# Varying a nanobody against Kinase-associated protein B

A lone tryptophan sits on one strand of Kinase-associated protein B from Bacillales, in a site that mixes nonpolar side chains with several lysines. The designs below were variants of a nanobody directed at that site. Every structure and every change in binding came from computation, with nothing measured at the bench.

Target sequence: MKKVQAPYKSGIYIGEPMEEKGDKTLIKVLAVSKHPNQGDLHHPKSTDVPLFHERKALAENEKVWVPTALAQEYEGEVPDYKASLREALDRLEEKLKNEQNEYGEKALKNIETLKQDYHL

Starting nanobody: DVQLVESGGGLVQPGGSLRLSCAASGFTSSINGESWFRQAPGKEREFIGAILVDEGIPYYADSEKGRFTISRDNSKNTLYLQMNSLRPEDTAVYYCAANPPDSFFFEEELDYWGQGTLVTVSS

Backbone model:
Amino acid sequence: MKKVQAPYKSGIYIGEPMEEKGDKTLIKVLAVSKHPNQGDLHHPKSTDVPLFHERKALAENEKVWVPTALAQEYEGEVPDYKASLREALDRLEEKLKNEQNEYGEKALKNIETLKQDYHL
Amino acid sequence: DVQLVESGGGLVQPGGSLRLSCAASGFTSSINGESWFRQAPGKEREFIGAILVDEGIPYYADSEKGRFTISRDNSKNTLYLQMNSLRPEDTAVYYCAANPPDSFFFEEELDYWGQGTLVTVSS
């Protein structure tokens, strides 16, 4: 079965293409390659927004539309979803610890909440 | 606001190479990703490829595999398009565009565009 890697907003996912319509491909999420950034999507990595948003990764088997041009063939083995989520969140956490600013502090609090939400 | 300025276009012979640059200024922290497009005279705008700013992972249109390379220098907020083995059909105005974080890379949701740089490939 063909698999693809594609961005969805600020996250990156491995998924199974289900349908193509126009310039869009519907993918079913199999794994998380990169966890979404925290905060407002219009003002990434900023804390001067009205609400500093918690952003969850797409769930296993969630279906989303992505641009077909960015759904690039993935040839590796697909990792277990929960393992991939844990690894992606750990990488984001490490990156945020190196930020050493107000944004990093707020985003790290979101990470703590996400770990609870994901049962990690 | 974000401002995008392309440069590096010009006249080149078939088989030649060019590197295009797209310098971003203004509120560049609002950029999630950047894309290259081109438009030949009388044709629709064509997607070339994109890159996510945070990850540096490039994505290419199938038609451009192997000849073009997209990269970004985040310290300079500058996107590059390295074009090799150029052909006359690569003649076009080349544009860079930027994606806010809450938009996808769909063309209709790209808010920031440069004014373009002309590449002419002819002998």

Each design made one mutation in the parent sequence, meaning the best nanobody up to that point. CDR1, CDR2 and CDR3 are the nanobody's binding loops.

Design 1. Phe104Trp, in CDR3, scored level with the parent sequence and was not kept. Phenylalanine lay against the target's Tyr8 and Lys9, and tryptophan retained both while also reaching Trp65. Touching more of the target brought no predicted benefit.

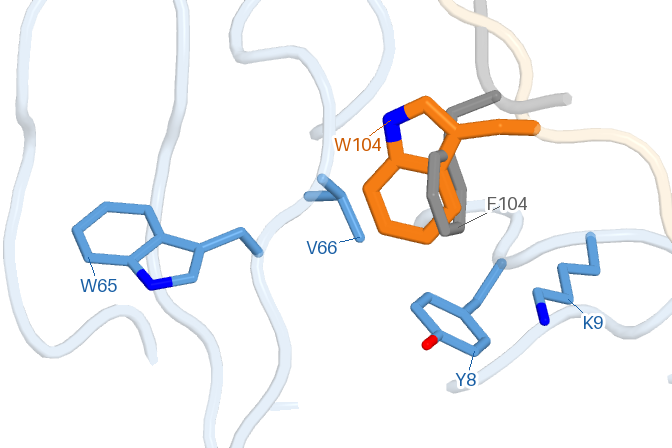
Phe104Trp, with the old side chain in gray, the new one in orange, and target residues Tyr8, Lys9, Trp65 and Val66 in blue. Throughout, dashed lines are the polar contacts of just the one model drawn; the text follows the consensus of the predictions, so the two can differ.

Design 2. Ile31Val left predicted affinity about the same, so isoleucine stayed. Neither side chain at this CDR1 position made lasting contact with the target, which may be why trimming one carbon mattered so little.

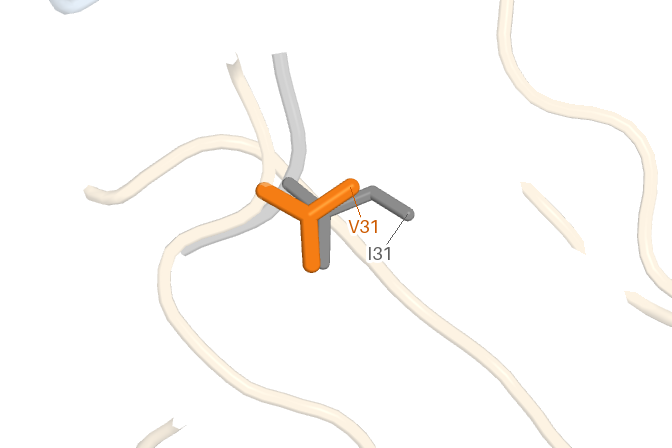
Ile31Val, with no target residue near enough to be drawn.

Design 3. Pro100Asn was predicted to bind better and became the parent sequence. Neither residue at this CDR3 position steadily touched the target, but the nanobody's Phe105 gained a contact with target Pro67. Proline restricts the backbone, so replacing it may have let the loop settle more comfortably against the surface.

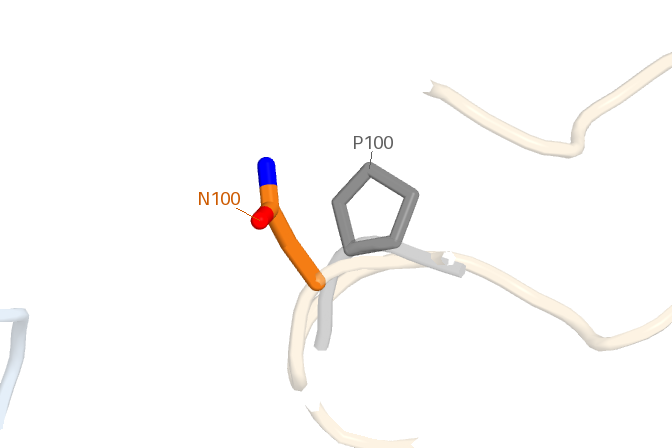
Pro100Asn, with no target residue within drawing distance.

Design 4. Phe106Val scored far below the parent sequence and was dropped. The CDR3 phenylalanine had rested against the target's Lys24, Trp65, Val66 and Pro67; with valine, the nanobody could not be placed reliably. A short, branched side chain probably could not span this largely nonpolar patch.

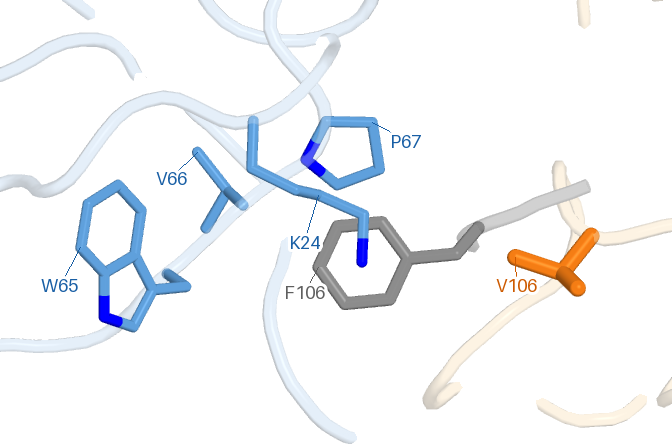
Phe106Val beside target residues Lys24, Trp65, Val66 and Pro67.

Design 5. With Ser29Pro in CDR1, predicted binding was essentially unchanged, and the parent sequence stood. Serine had only grazed the target's Leu41, and proline only grazed Pro44. This peripheral position apparently tolerated a stiffer backbone.

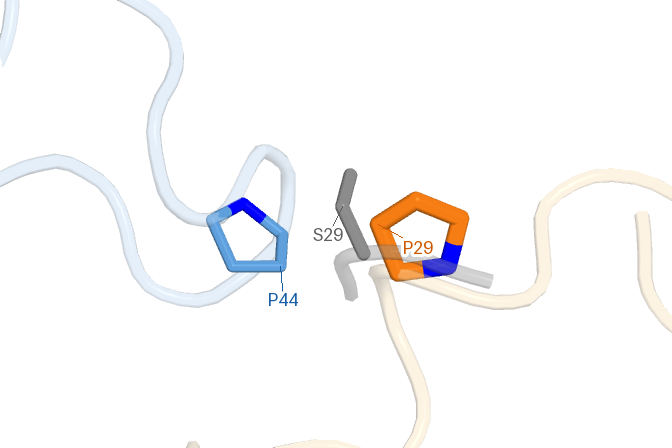
Ser29Pro and target residue Pro44.

Design 6. Glu108Ser was expected neither to help nor to hurt, and was not adopted. The CDR3 glutamate formed a salt bridge with the target's Lys24 but also sat near the negatively charged Asp23. Serine engaged neither, so losing an attraction and a repulsion together may have evened out.

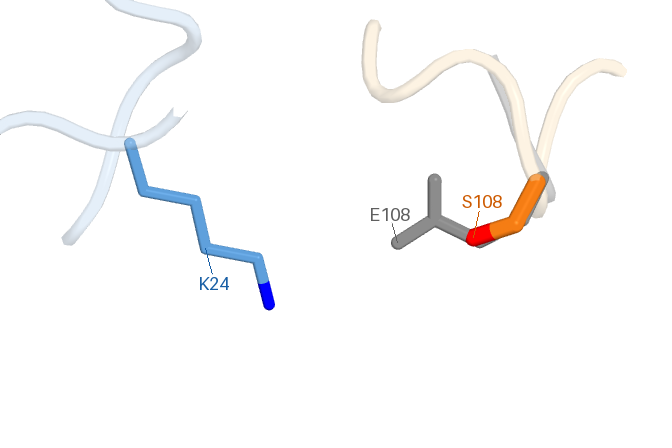
Glu108Ser and target residue Lys24.

Design 7. For Leu52Pro, predicted affinity was far lower, so leucine remained. This CDR2 side chain had nestled against the target's Pro7 and Ile12, and the proline variant had no dependable binding arrangement. Lost nonpolar packing, a distorted backbone or both could have been responsible.

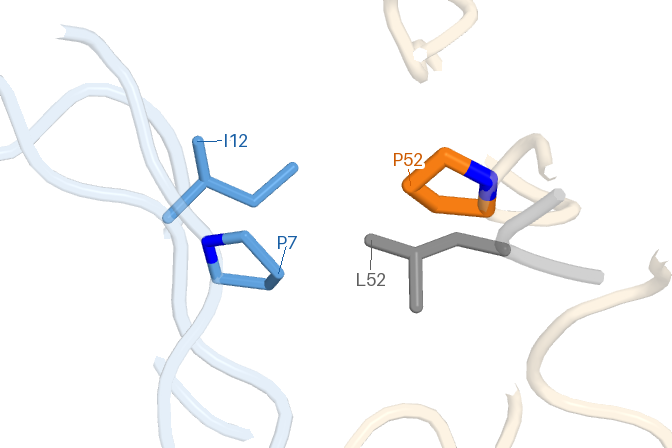
Leu52Pro with target residues Pro7 and Ile12.

Design 8. Asp54Glu, also in CDR2, scored above the parent sequence and was carried forward alongside Pro100Asn. Aspartate had made a hydrogen bond to the target's Asn37 and a salt bridge to Lys95. Glutamate kept both, added a salt bridge to Lys34 and leaned against Lys95. Its extra carbon likely let the same negative charge reach both lysines.

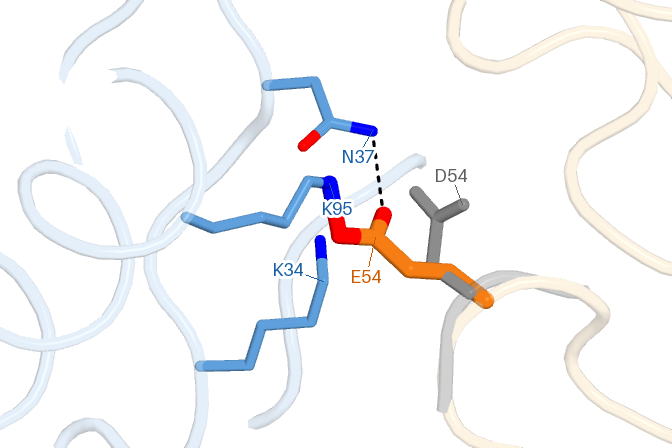
Asp54Glu among target residues Lys34, Asn37 and Lys95.

Design 9. Phe106Leu was predicted to bind worse and was set aside. Leucine still touched the target's Lys24 and Pro67 but gave up Trp65 and Val66. Elsewhere in CDR3, Pro101 lost its backbone hydrogen bond to target Ser10, and Phe105 lost contact with target Lys9 and Pro67. Being nonpolar seemed insufficient here without the ring's broad face.

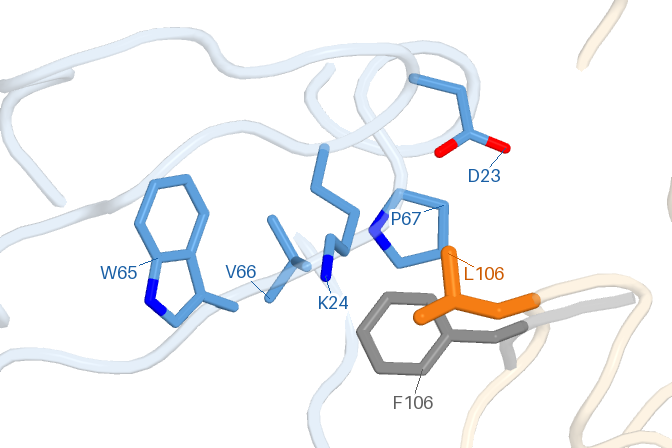
Phe106Leu with target residues Asp23, Lys24, Trp65, Val66 and Pro67.

Design 10. Pro101Glu scored about even with the parent sequence, which stayed in place. The CDR3 proline had touched the target's Leu41 and shared a backbone hydrogen bond with Ser10. Glutamate lay against both without that bond, and added a hydrogen bond to target Asn37 and a salt bridge to Arg55. Meanwhile, the nanobody's Phe105 parted from target Lys9. Gains and losses may have balanced.

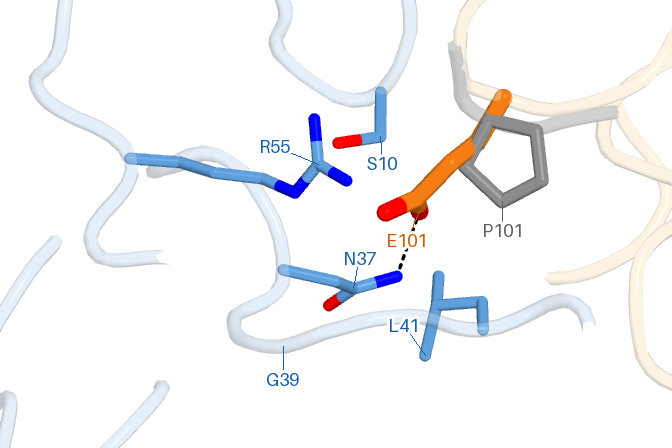
Pro101Glu with target residues Ser10, Asn37, Gly39, Leu41 and Arg55.

Design 11. Tyr112Gln was expected to hurt and was not retained. Neither residue held a steady contact with the target, so direct contacts did not explain the result. The nanobody's Pro101 lost its bond to target Ser10, and Phe105 its contact with target Lys9, hinting that this CDR3 tyrosine supported the loop's shape.

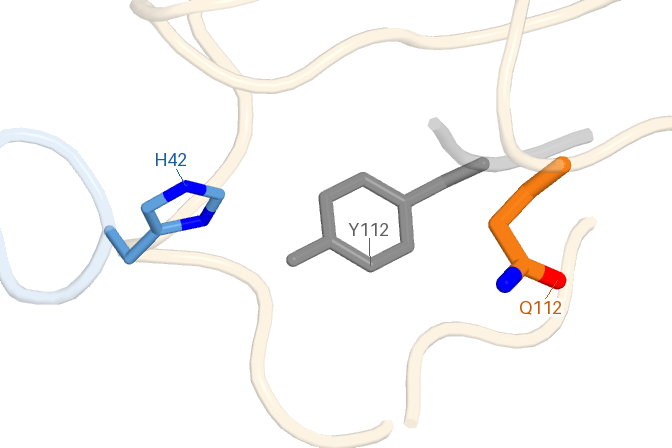
Tyr112Gln and target residue His42.

Design 12. Phe106Glu gave a much lower predicted affinity and was discarded. Glutamate formed a salt bridge with the target's Lys24, but the ring's packing against Lys24, Trp65, Val66 and Pro67 vanished, and the nanobody shifted. Its Asn32 and Asp102 picked up contacts with target Pro44 and Lys9, respectively. However, its Asn32 and Pro101 lost their hydrogen bonds to the target backbone, and Glu54 lost its bridge to target Lys34. A charge pair appeared to be a poor substitute for covering the nonpolar patch.

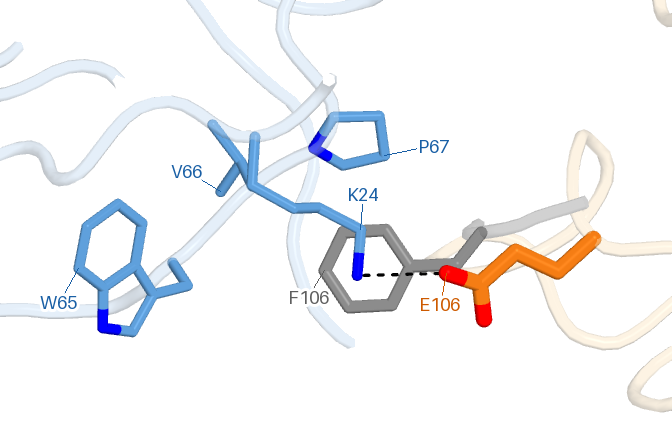
Phe106Glu beside target residues Lys24, Trp65, Val66 and Pro67.

Design 13. Asn32Phe, in CDR1, scored below the parent sequence and went no further. Asparagine had hydrogen bonded to the backbone of target Lys9, whereas phenylalanine simply rested against Lys9 and Ser10. The nanobody's Glu54 also lost its bridge to target Lys34, and Phe105 came away from target Lys9 and Pro67. The ring could not supply the hydrogen bond, and its bulk may have disturbed the wider fit.

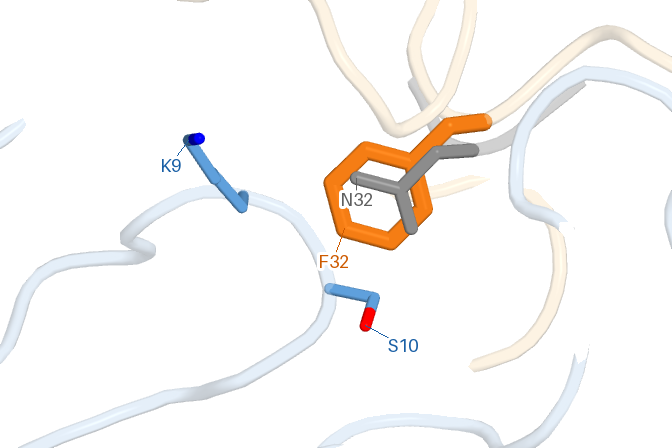
Asn32Phe with target residues Lys9 and Ser10.

Design 14. Phe27Ser made little difference to predicted binding, and phenylalanine stayed. The CDR1 ring had only brushed the target's His42, and serine made no lasting contact, so there was probably little to lose.

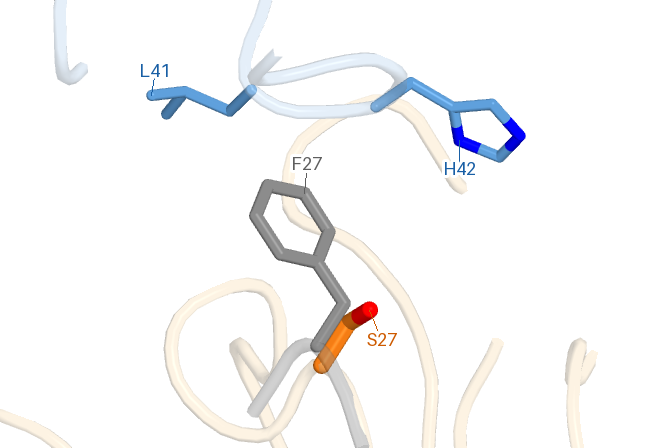
Phe27Ser with target residues Leu41 and His42.

Design 15. Phe104Gly was predicted to bind far better and became the parent sequence. The ring had lain against the target's Tyr8 and Lys9, while glycine scarcely reached Lys9. The nanobody's Pro58 gained a backbone hydrogen bond to target Gln72, although Phe105 lost contact with target Lys9 and Glu108 lost its bridge to target Lys24. These contacts alone did not explain so large a gain. Since tryptophan had scored like phenylalanine, shedding bulk or freeing the backbone may have let CDR3 seat better.

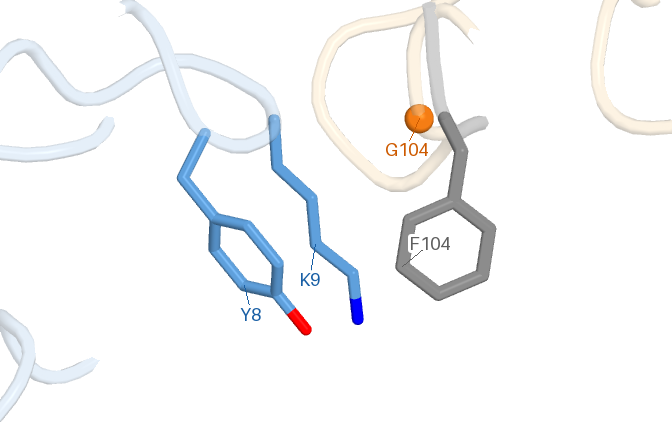
Phe104Gly with target residues Tyr8 and Lys9.

Design 15 was the best overall. It combined Pro100Asn, Asp54Glu and Phe104Gly, scored far above the starting nanobody, and had a confidently modelled interface.

Final nanobody: DVQLVESGGGLVQPGGSLRLSCAASGFTSSINGESWFRQAPGKEREFIGAILVEEGIPYYADSEKGRFTISRDNSKNTLYLQMNSLRPEDTAVYYCAANNPDSGFFEEELDYWGQGTLVTVSS

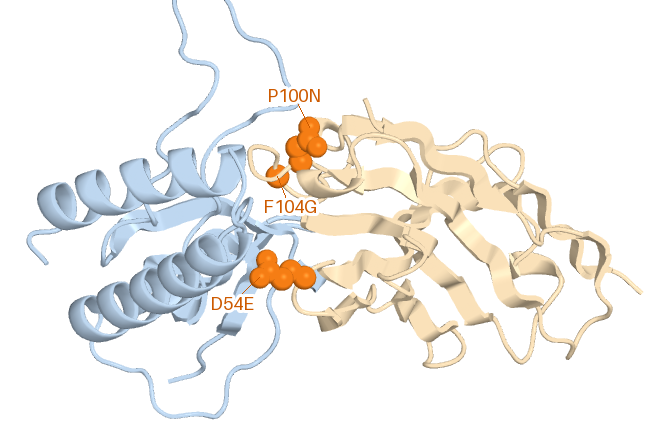
The whole final complex, with the target in pale blue, the nanobody in pale orange and side chains that differ from the start as orange spheres.

Against this target, the predictions favored a nonpolar core. The nanobody's Phe106 covered target Lys24, Trp65, Val66 and Pro67, and outscored every replacement tried. Its Leu52 covered target Pro7 and Ile12. Nanobody residues Phe47, Tyr59 and Phe105 added packing around target Leu70, though none was varied.

Around that core, the predictions favored well-placed polar groups on the nanobody: glutamate at 54, long enough to reach target Lys34 and Lys95, and asparagine at 32, bonding to the backbone of target Lys9. In CDR3 they preferred glycine at 104, asparagine over proline at 100, and tyrosine over glutamine at 112, all with little or no direct contact and so probably acting through loop shape. The choices to avoid, by the same predictions, were a smaller or acidic side chain at 106, proline at 52, and a bulky ring at 32 or 104.